# Reshaping a minibinder against RecX

The target, the regulatory protein RecX from Leptotrichiaceae (possibly one domain of it): MIIQKIKSNKLYLENDEVIDINPDIIHEFKLKSNMDISGIYTDIIKASIKNKAFYYIYLKSRTRYELLSKLKLKYFDKKELIEEVLDYLEENLYINDVDYAISYILSHKNSKTKNTMKLLQKGIKKQDIDEAYEDIPNDMEKEQLSEEVRKLKEKNYEDAKIILTLTRKGYRYNDIKENLKK

The starting design, a 71-residue helical minibinder: MDDFEFFLYLLEVLPILFEAGMSPSDIRRTLEAEIVAYREKTGDESISSRILEFLVRMIKRLERKEERKRR

In silico complex, binder last:
Amino acid sequence: MIIQKIKSNKLYLENDEVIDINPDIIHEFKLKSNMDISGIYTDIIKASIKNKAFYYIYLKSRTRYELLSKLKLKYFDKKELIEEVLDYLEENLYINDVDYAISYILSHKNSKTKNTMKLLQKGIKKQDIDEAYEDIPNDMEKEQLSEEVRKLKEKNYEDAKIILTLTRKGYRYNDIKENLKK
Amino acid sequence: MDDFEFFLYLLEVLPILFEAGMSPSDIRRTLEAEIVAYREKTGDESISSRILEFLVRMIKRLERKEERKRR
Repeated sequence: MIIQKIKSNKLYLENDEVIDINPDIIHEFKLKSNMDISGIYTDIIKASIKNKAFYYIYLKSRTRYELLSKLKLKYFDKKELIEEVLDYLEENLYINDVDYAISYILSHKNSKTKNTMKLLQKGIKKQDIDEAYEDIPNDMEKEQLSEEVRKLKEKNYEDAKIILTLTRKGYRYNDIKENLKK
Repeated sequence: MDDFEFFLYLLEVLPILFEAGMSPSDIRRTLEAEIVAYREKTGDESISSRILEFLVRMIKRLERKEERKRR
């Protein structure tokens, strides 16, 4: 593997492969044109993946699964190297699915059942979701439901429409019915 | 320095301050001051709140990790 050129934060190889890099990667590996990188290729790819992963995190908060999925689109067939980078990010606390779940739960006024389903869809493990809920006040769902019923009554919703709206948010019929008597 | 390079700079600084023994609250104030200075130089208001949220969460994670080690 021979470097053809280095330009605009990209590494061009003679086999037409183009690798995204940055000045720190160029400096760390002392990269220059006509260099044979066969012995350090894997290390360069991991550094490239790591830089791209930080860029995706910079753009928005992501679960480990979401970050894996996005990196696989850019670094096709490099899944093992991506997993190593994600392990590094987790070990150094740059990503954390428990913290993601806590933030999601606090910002979404849904039942525990619906939030759990949404978080599973984002690839967070059930054990991490359960750990997230240990940091959530036990009465928060009851308070959220009471507030949601109050808001809908202020909009002059009929009881049947309130029940329909809140069952779509994952609340149980009997819990909604109890709040309608208040 | 662009906004992403600034983000990477803060990520390098945060663990150094933590390992130097700074309290989480002092680290937060230090990083907030860096963000304010960056905004004044560049005029970019949009990055400060999201970066601050990320850094605050990371400080909390570091704090929890240290508490577990003491057990």

The site centered on the target's helical F54, I57 and Y58 and its loop residues L93 and Y94, with acidic D99 nearby. The binder faced it with helices 1 and 3.

All structures here were computed, and every verdict reflects a predicted interface score, not a measured affinity. Each variant was built from, and compared with, the best design so far: the incumbent.

## L11T

L11T left the score about level and was not kept. Leucine had rested against the target's F54 and Y94, whereas threonine made a backbone hydrogen bond to Y94, and binder L62 lost its packing on target L93. The polar gain may have offset the hydrophobic losses.

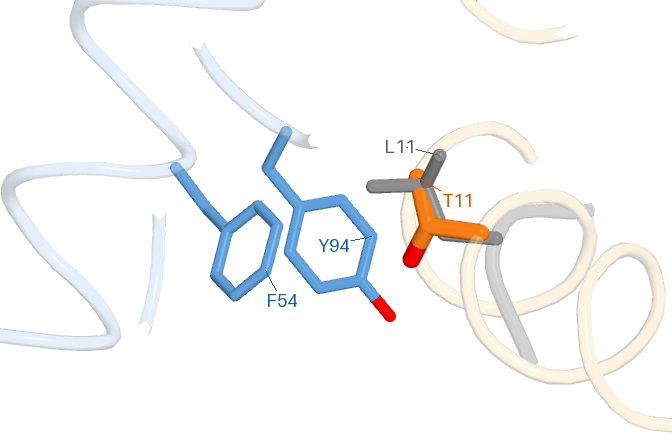
L11T beside target F54 and Y94, with the old side chain gray, the new one orange and target residues blue. Only one of the repeated predictions is pictured each time, with dashes for its possible hydrogen bonds; the discussion ignores those that don't recur across predictions.

## D3R, I51V and K65R

Together, D3R, I51V and K65R scored much like the incumbent, which stayed. Binder R3 and V51 only grazed target Y58, where their predecessors had packed. Meanwhile, binder R65 hydrogen-bonded to the target's E91 backbone and lay against L93, and binder R57 reached target S61. Gains and losses may have canceled.

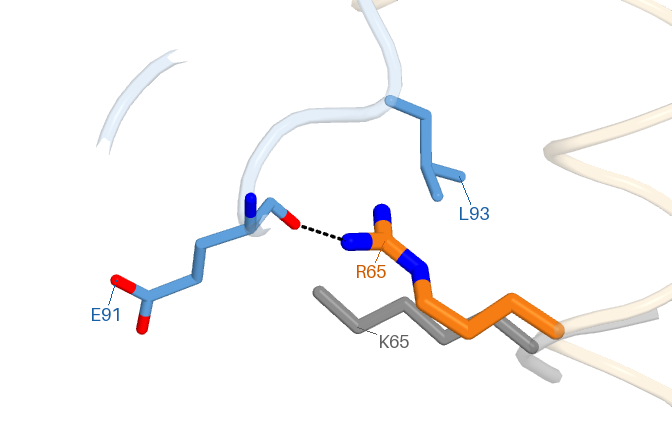
K65R with target E91 and L93.

## D3A and R50H

The variant carrying D3A and R50H was superior by the score and became the incumbent. Alanine preserved contact with target Y58 without placing a charge against the ring. Histidine exchanged arginine's hydrogen bond to the target's Y58 backbone for one to the I57 backbone, and settled against K60 and S61. Either replacement could have been responsible.

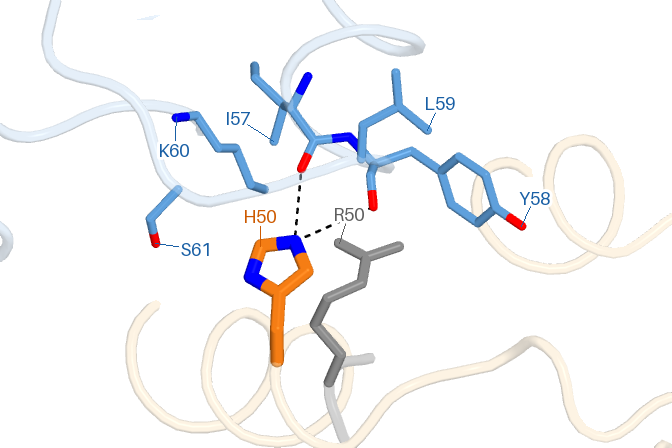
R50H with target residues I57 through S61.

## L8H

L8H proved inferior by the score and was dropped. Both side chains packed against target F54, so the contacts alone did not explain the decline. Polar histidine may suit that aromatic surface less well than leucine.

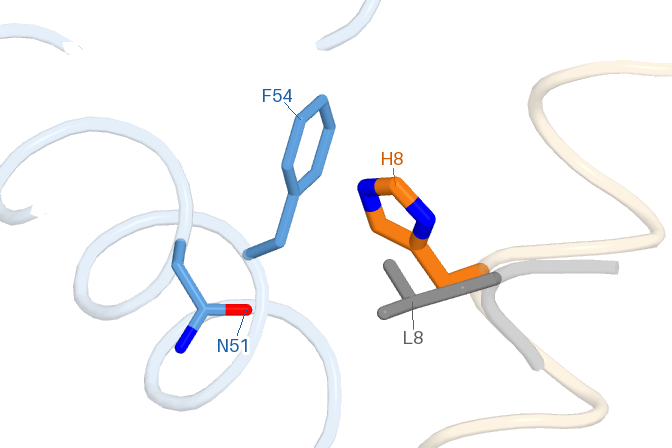
L8H with target N51 and F54.

## F54Y

By the score, the binder's F54Y replacement was superior, and it was carried forward. Phenylalanine had lain against target I57 and Y94. Tyrosine kept the I57 packing and hydrogen-bonded to the Y94 backbone, suggesting that its added hydroxyl supplied a useful polar anchor.

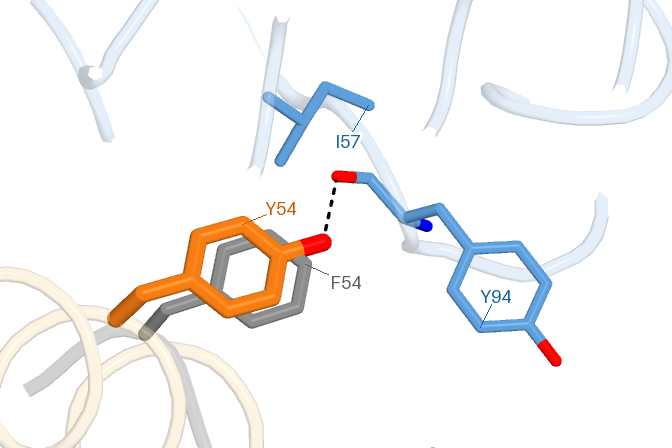
Binder F54Y with target I57 and Y94.

## F4M, I51Y and Y54I

Combining F4M, I51Y and Y54I gave a far inferior score, and the variant was discarded. It could not be placed confidently on the target. The replacements removed the ring that had spanned target N51, F54, Y55 and Y58, added bulk beside Y58, and deleted the binder's tyrosine hydroxyl. Their separate costs remained unknown.

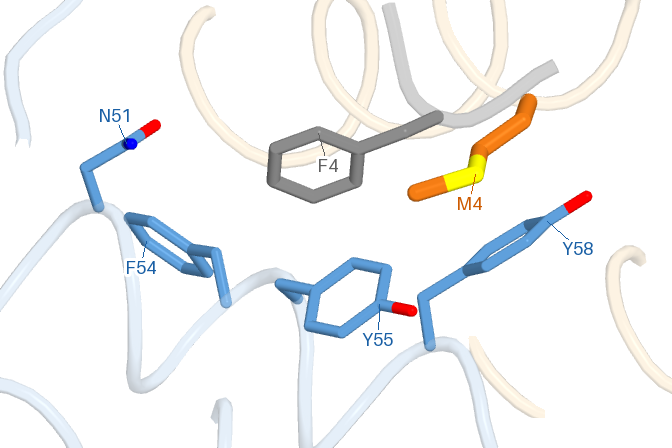
F4M with target N51, F54, Y55 and Y58.

## Y54F, R61K and L62E

With Y54F, R61K and L62E, the design was far inferior by the score, and the incumbent stood. No reliable binding arrangement emerged. Earlier designs had tolerated phenylalanine at binder position 54, which cast suspicion on the other replacements. Lysine might not reproduce arginine's salt bridge with target D99 and hydrogen bond to the L93 backbone, while glutamate brought charge near hydrophobic L93.

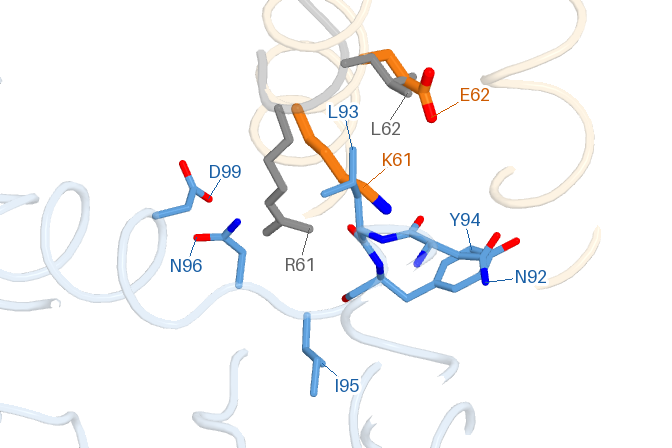
R61K and L62E, laid onto the earlier design's pose, with target N92 through N96 and D99.

## L11F and R68E

L11F with R68E was also far inferior by the score and was set aside. Its position on the target was uncertain. Phenylalanine may have crowded the target's F54 and Y94, or glutamate may have repelled target E131, formerly the salt-bridge partner of binder R68.

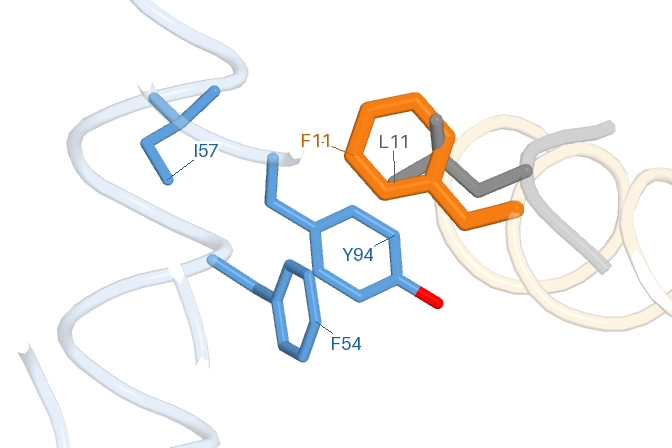
L11F with target F54, I57 and Y94.

## F7V and L8W

The score for F7V plus L8W was far inferior, so neither was retained. The prediction offered no trustworthy pose. Valine shortened the side chain that had met target Y58, and tryptophan enlarged the one against target F54, plausibly leaving a gap beside a clash.

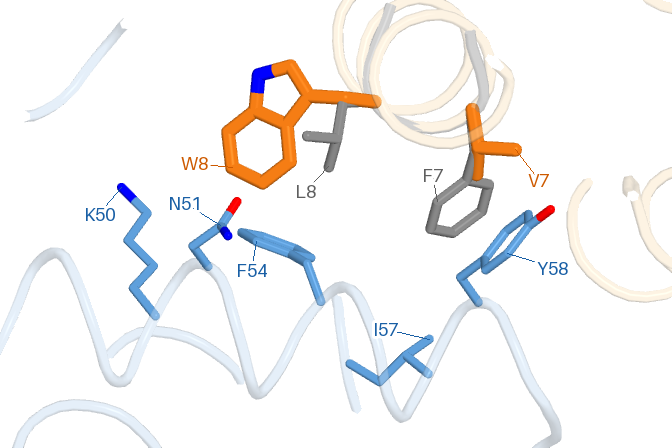
L8W and F7V, laid onto the earlier design's pose, with target K50, N51, F54, I57 and Y58.

## L11P and I51V

Pairing L11P with I51V produced a variant far inferior by the score, which was abandoned. It lacked a dependable placement. Valine at binder position 51 had been tolerated before, making proline the likelier cause: it could distort helix 1 as well as remove leucine's packing on target F54 and Y94.

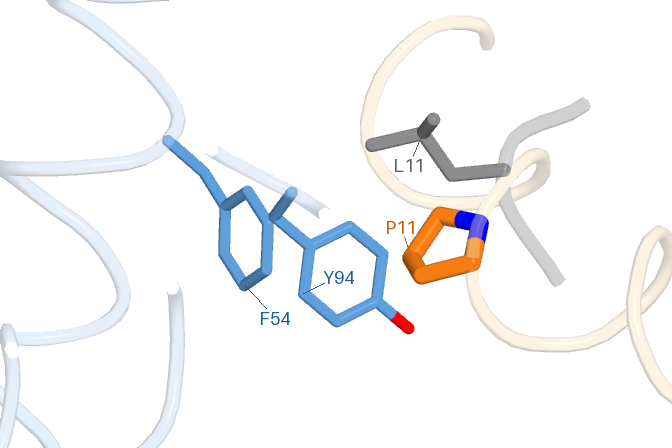
L11P, laid onto the earlier design's pose, with target F54 and Y94.

## K65R

On its own, K65R was superior by the score and took over as incumbent. Arginine retained lysine's packing on target L93 and added a hydrogen bond to the E91 backbone, a natural role for its guanidinium group. Its earlier appearance had brought no net gain, perhaps because of the accompanying replacements or the different background.

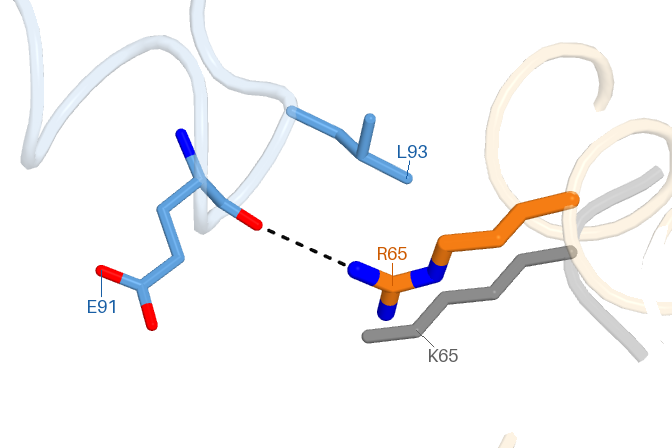
K65R with target E91 and L93.

## A3P, R57L and L62Y

A3P, R57L and L62Y yielded an inferior score and were not adopted. Proline still touched target Y58, tyrosine still met target L93, and binder M58 gained contact with L93. Leucine, however, made no steady contact where arginine had formed a salt bridge with target D99. That loss was a plausible, though unisolated, cause.

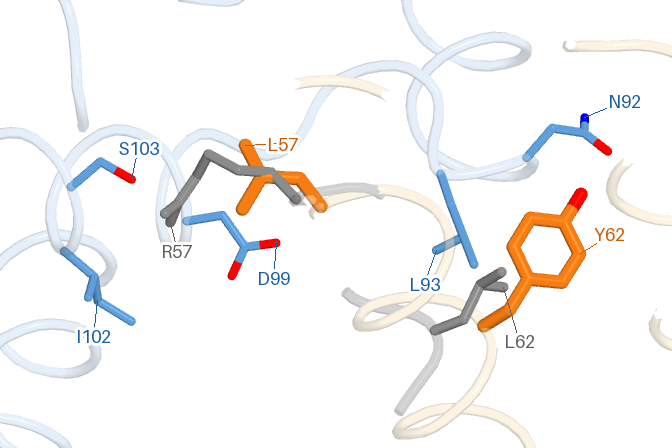
R57L and L62Y with target N92, L93, D99, I102 and S103.

## F7M

F7M alone was far inferior by the score, leaving the incumbent in place. Phenylalanine had packed against target Y58; with methionine, no convincing complex was predicted. Alongside the earlier variant containing F7V, this suggested that the position needed a broad, rigid ring and not merely hydrophobicity.

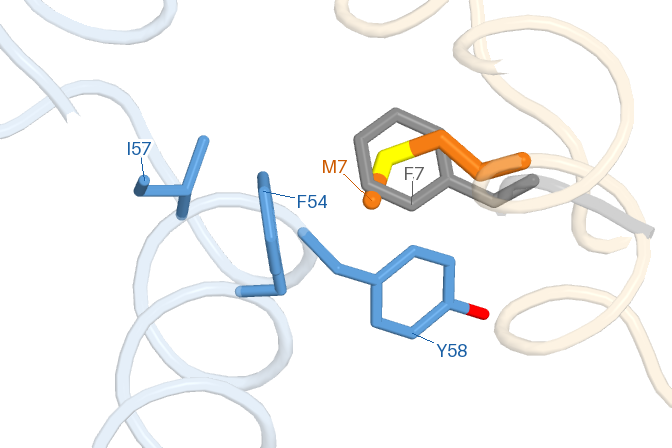
F7M with target F54, I57 and Y58.

## L11M and H50E

The L11M and H50E variant came out far inferior by the score and was rejected. Methionine kept contact with target Y94 but lost target F54. Glutamate gave up histidine's hydrogen bonds to the target's I57 and Y58 backbone and its packing on K60 and S61. A carboxylate cannot donate to backbone carbonyls, which may explain part of the drop.

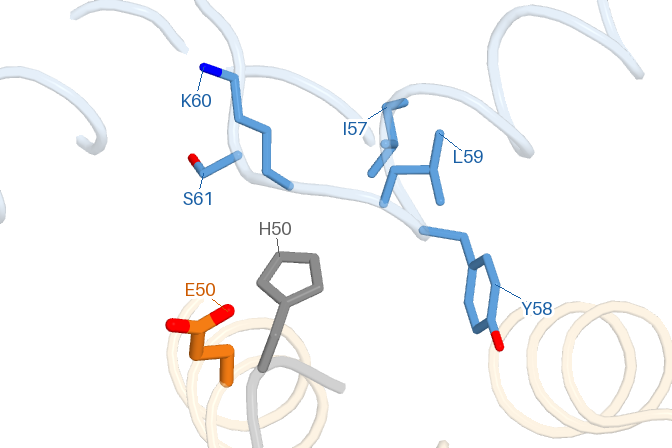
H50E with target residues I57 through S61.

## D26A, I51V and M58F

D26A, I51V and M58F were jointly superior by the score, and all were kept. Binder position 26, on helix 2, made no steady target contact before or after, and valine maintained packing on target Y58. Phenylalanine covered target L93 and Y94 where methionine had met only Y94, although binder L62 lost its L93 contact. The wider ring may have helped, but it was never tested alone.

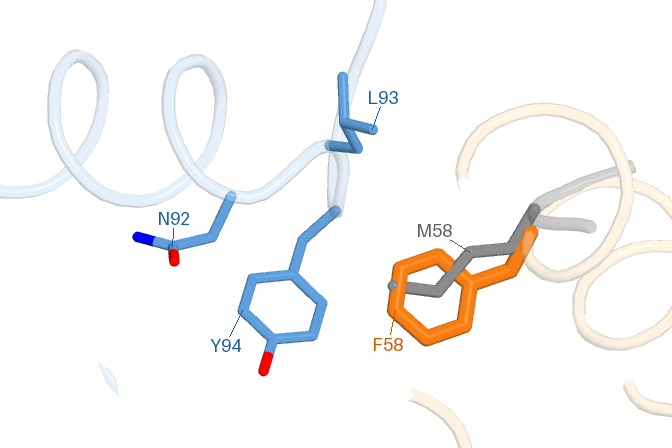
M58F with target N92, L93 and Y94.

## The resulting design

That variant was the best overall, far superior to the start by the score, with a confidently predicted interface. It carried D3A, D26A, R50H, I51V, F54Y, M58F and K65R.

Its sequence: MDAFEFFLYLLEVLPILFEAGMSPSAIRRTLEAEIVAYREKTGDESISSHVLEYLVRFIKRLERREERKRR

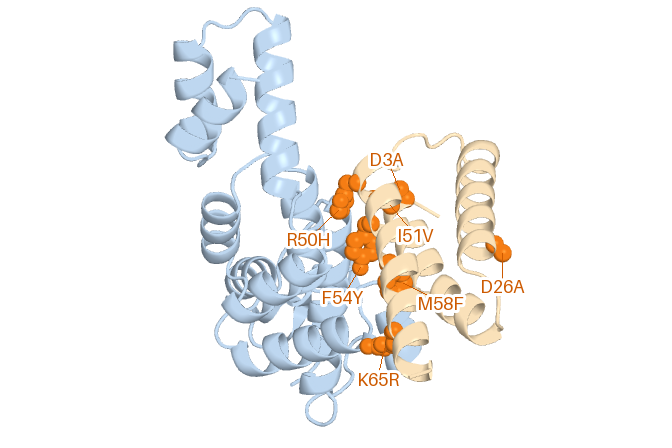
The final complex, with the target pale blue, the binder pale orange and side chains that differ from the start as orange spheres.

## What this target wants

The predictions favored a hydrophobic face on binder helix 1, with F4, F7, L8 and L11 covering the target's F54, Y58 and Y94. The ring at binder position 7 and leucine at 8 had direct support from single replacements.

On helix 3, they favored hydrogen-bond donors facing the target's backbone: binder H50 near target I57 and K60, Y54 at target Y94, and R65 at target E91, the latter two supported individually. The best design also set binder V51 against target Y58, F58 over target L93 and Y94, and the arginines at 57 and 61 against target D99.

The predictions disfavored methionine at binder position 7 and histidine at 8. On evidence from combined replacements only, they also argued against proline or extra bulk at 11, tryptophan at 8, glutamate at 50, 62 or 68, and giving up F4, R57 or R61.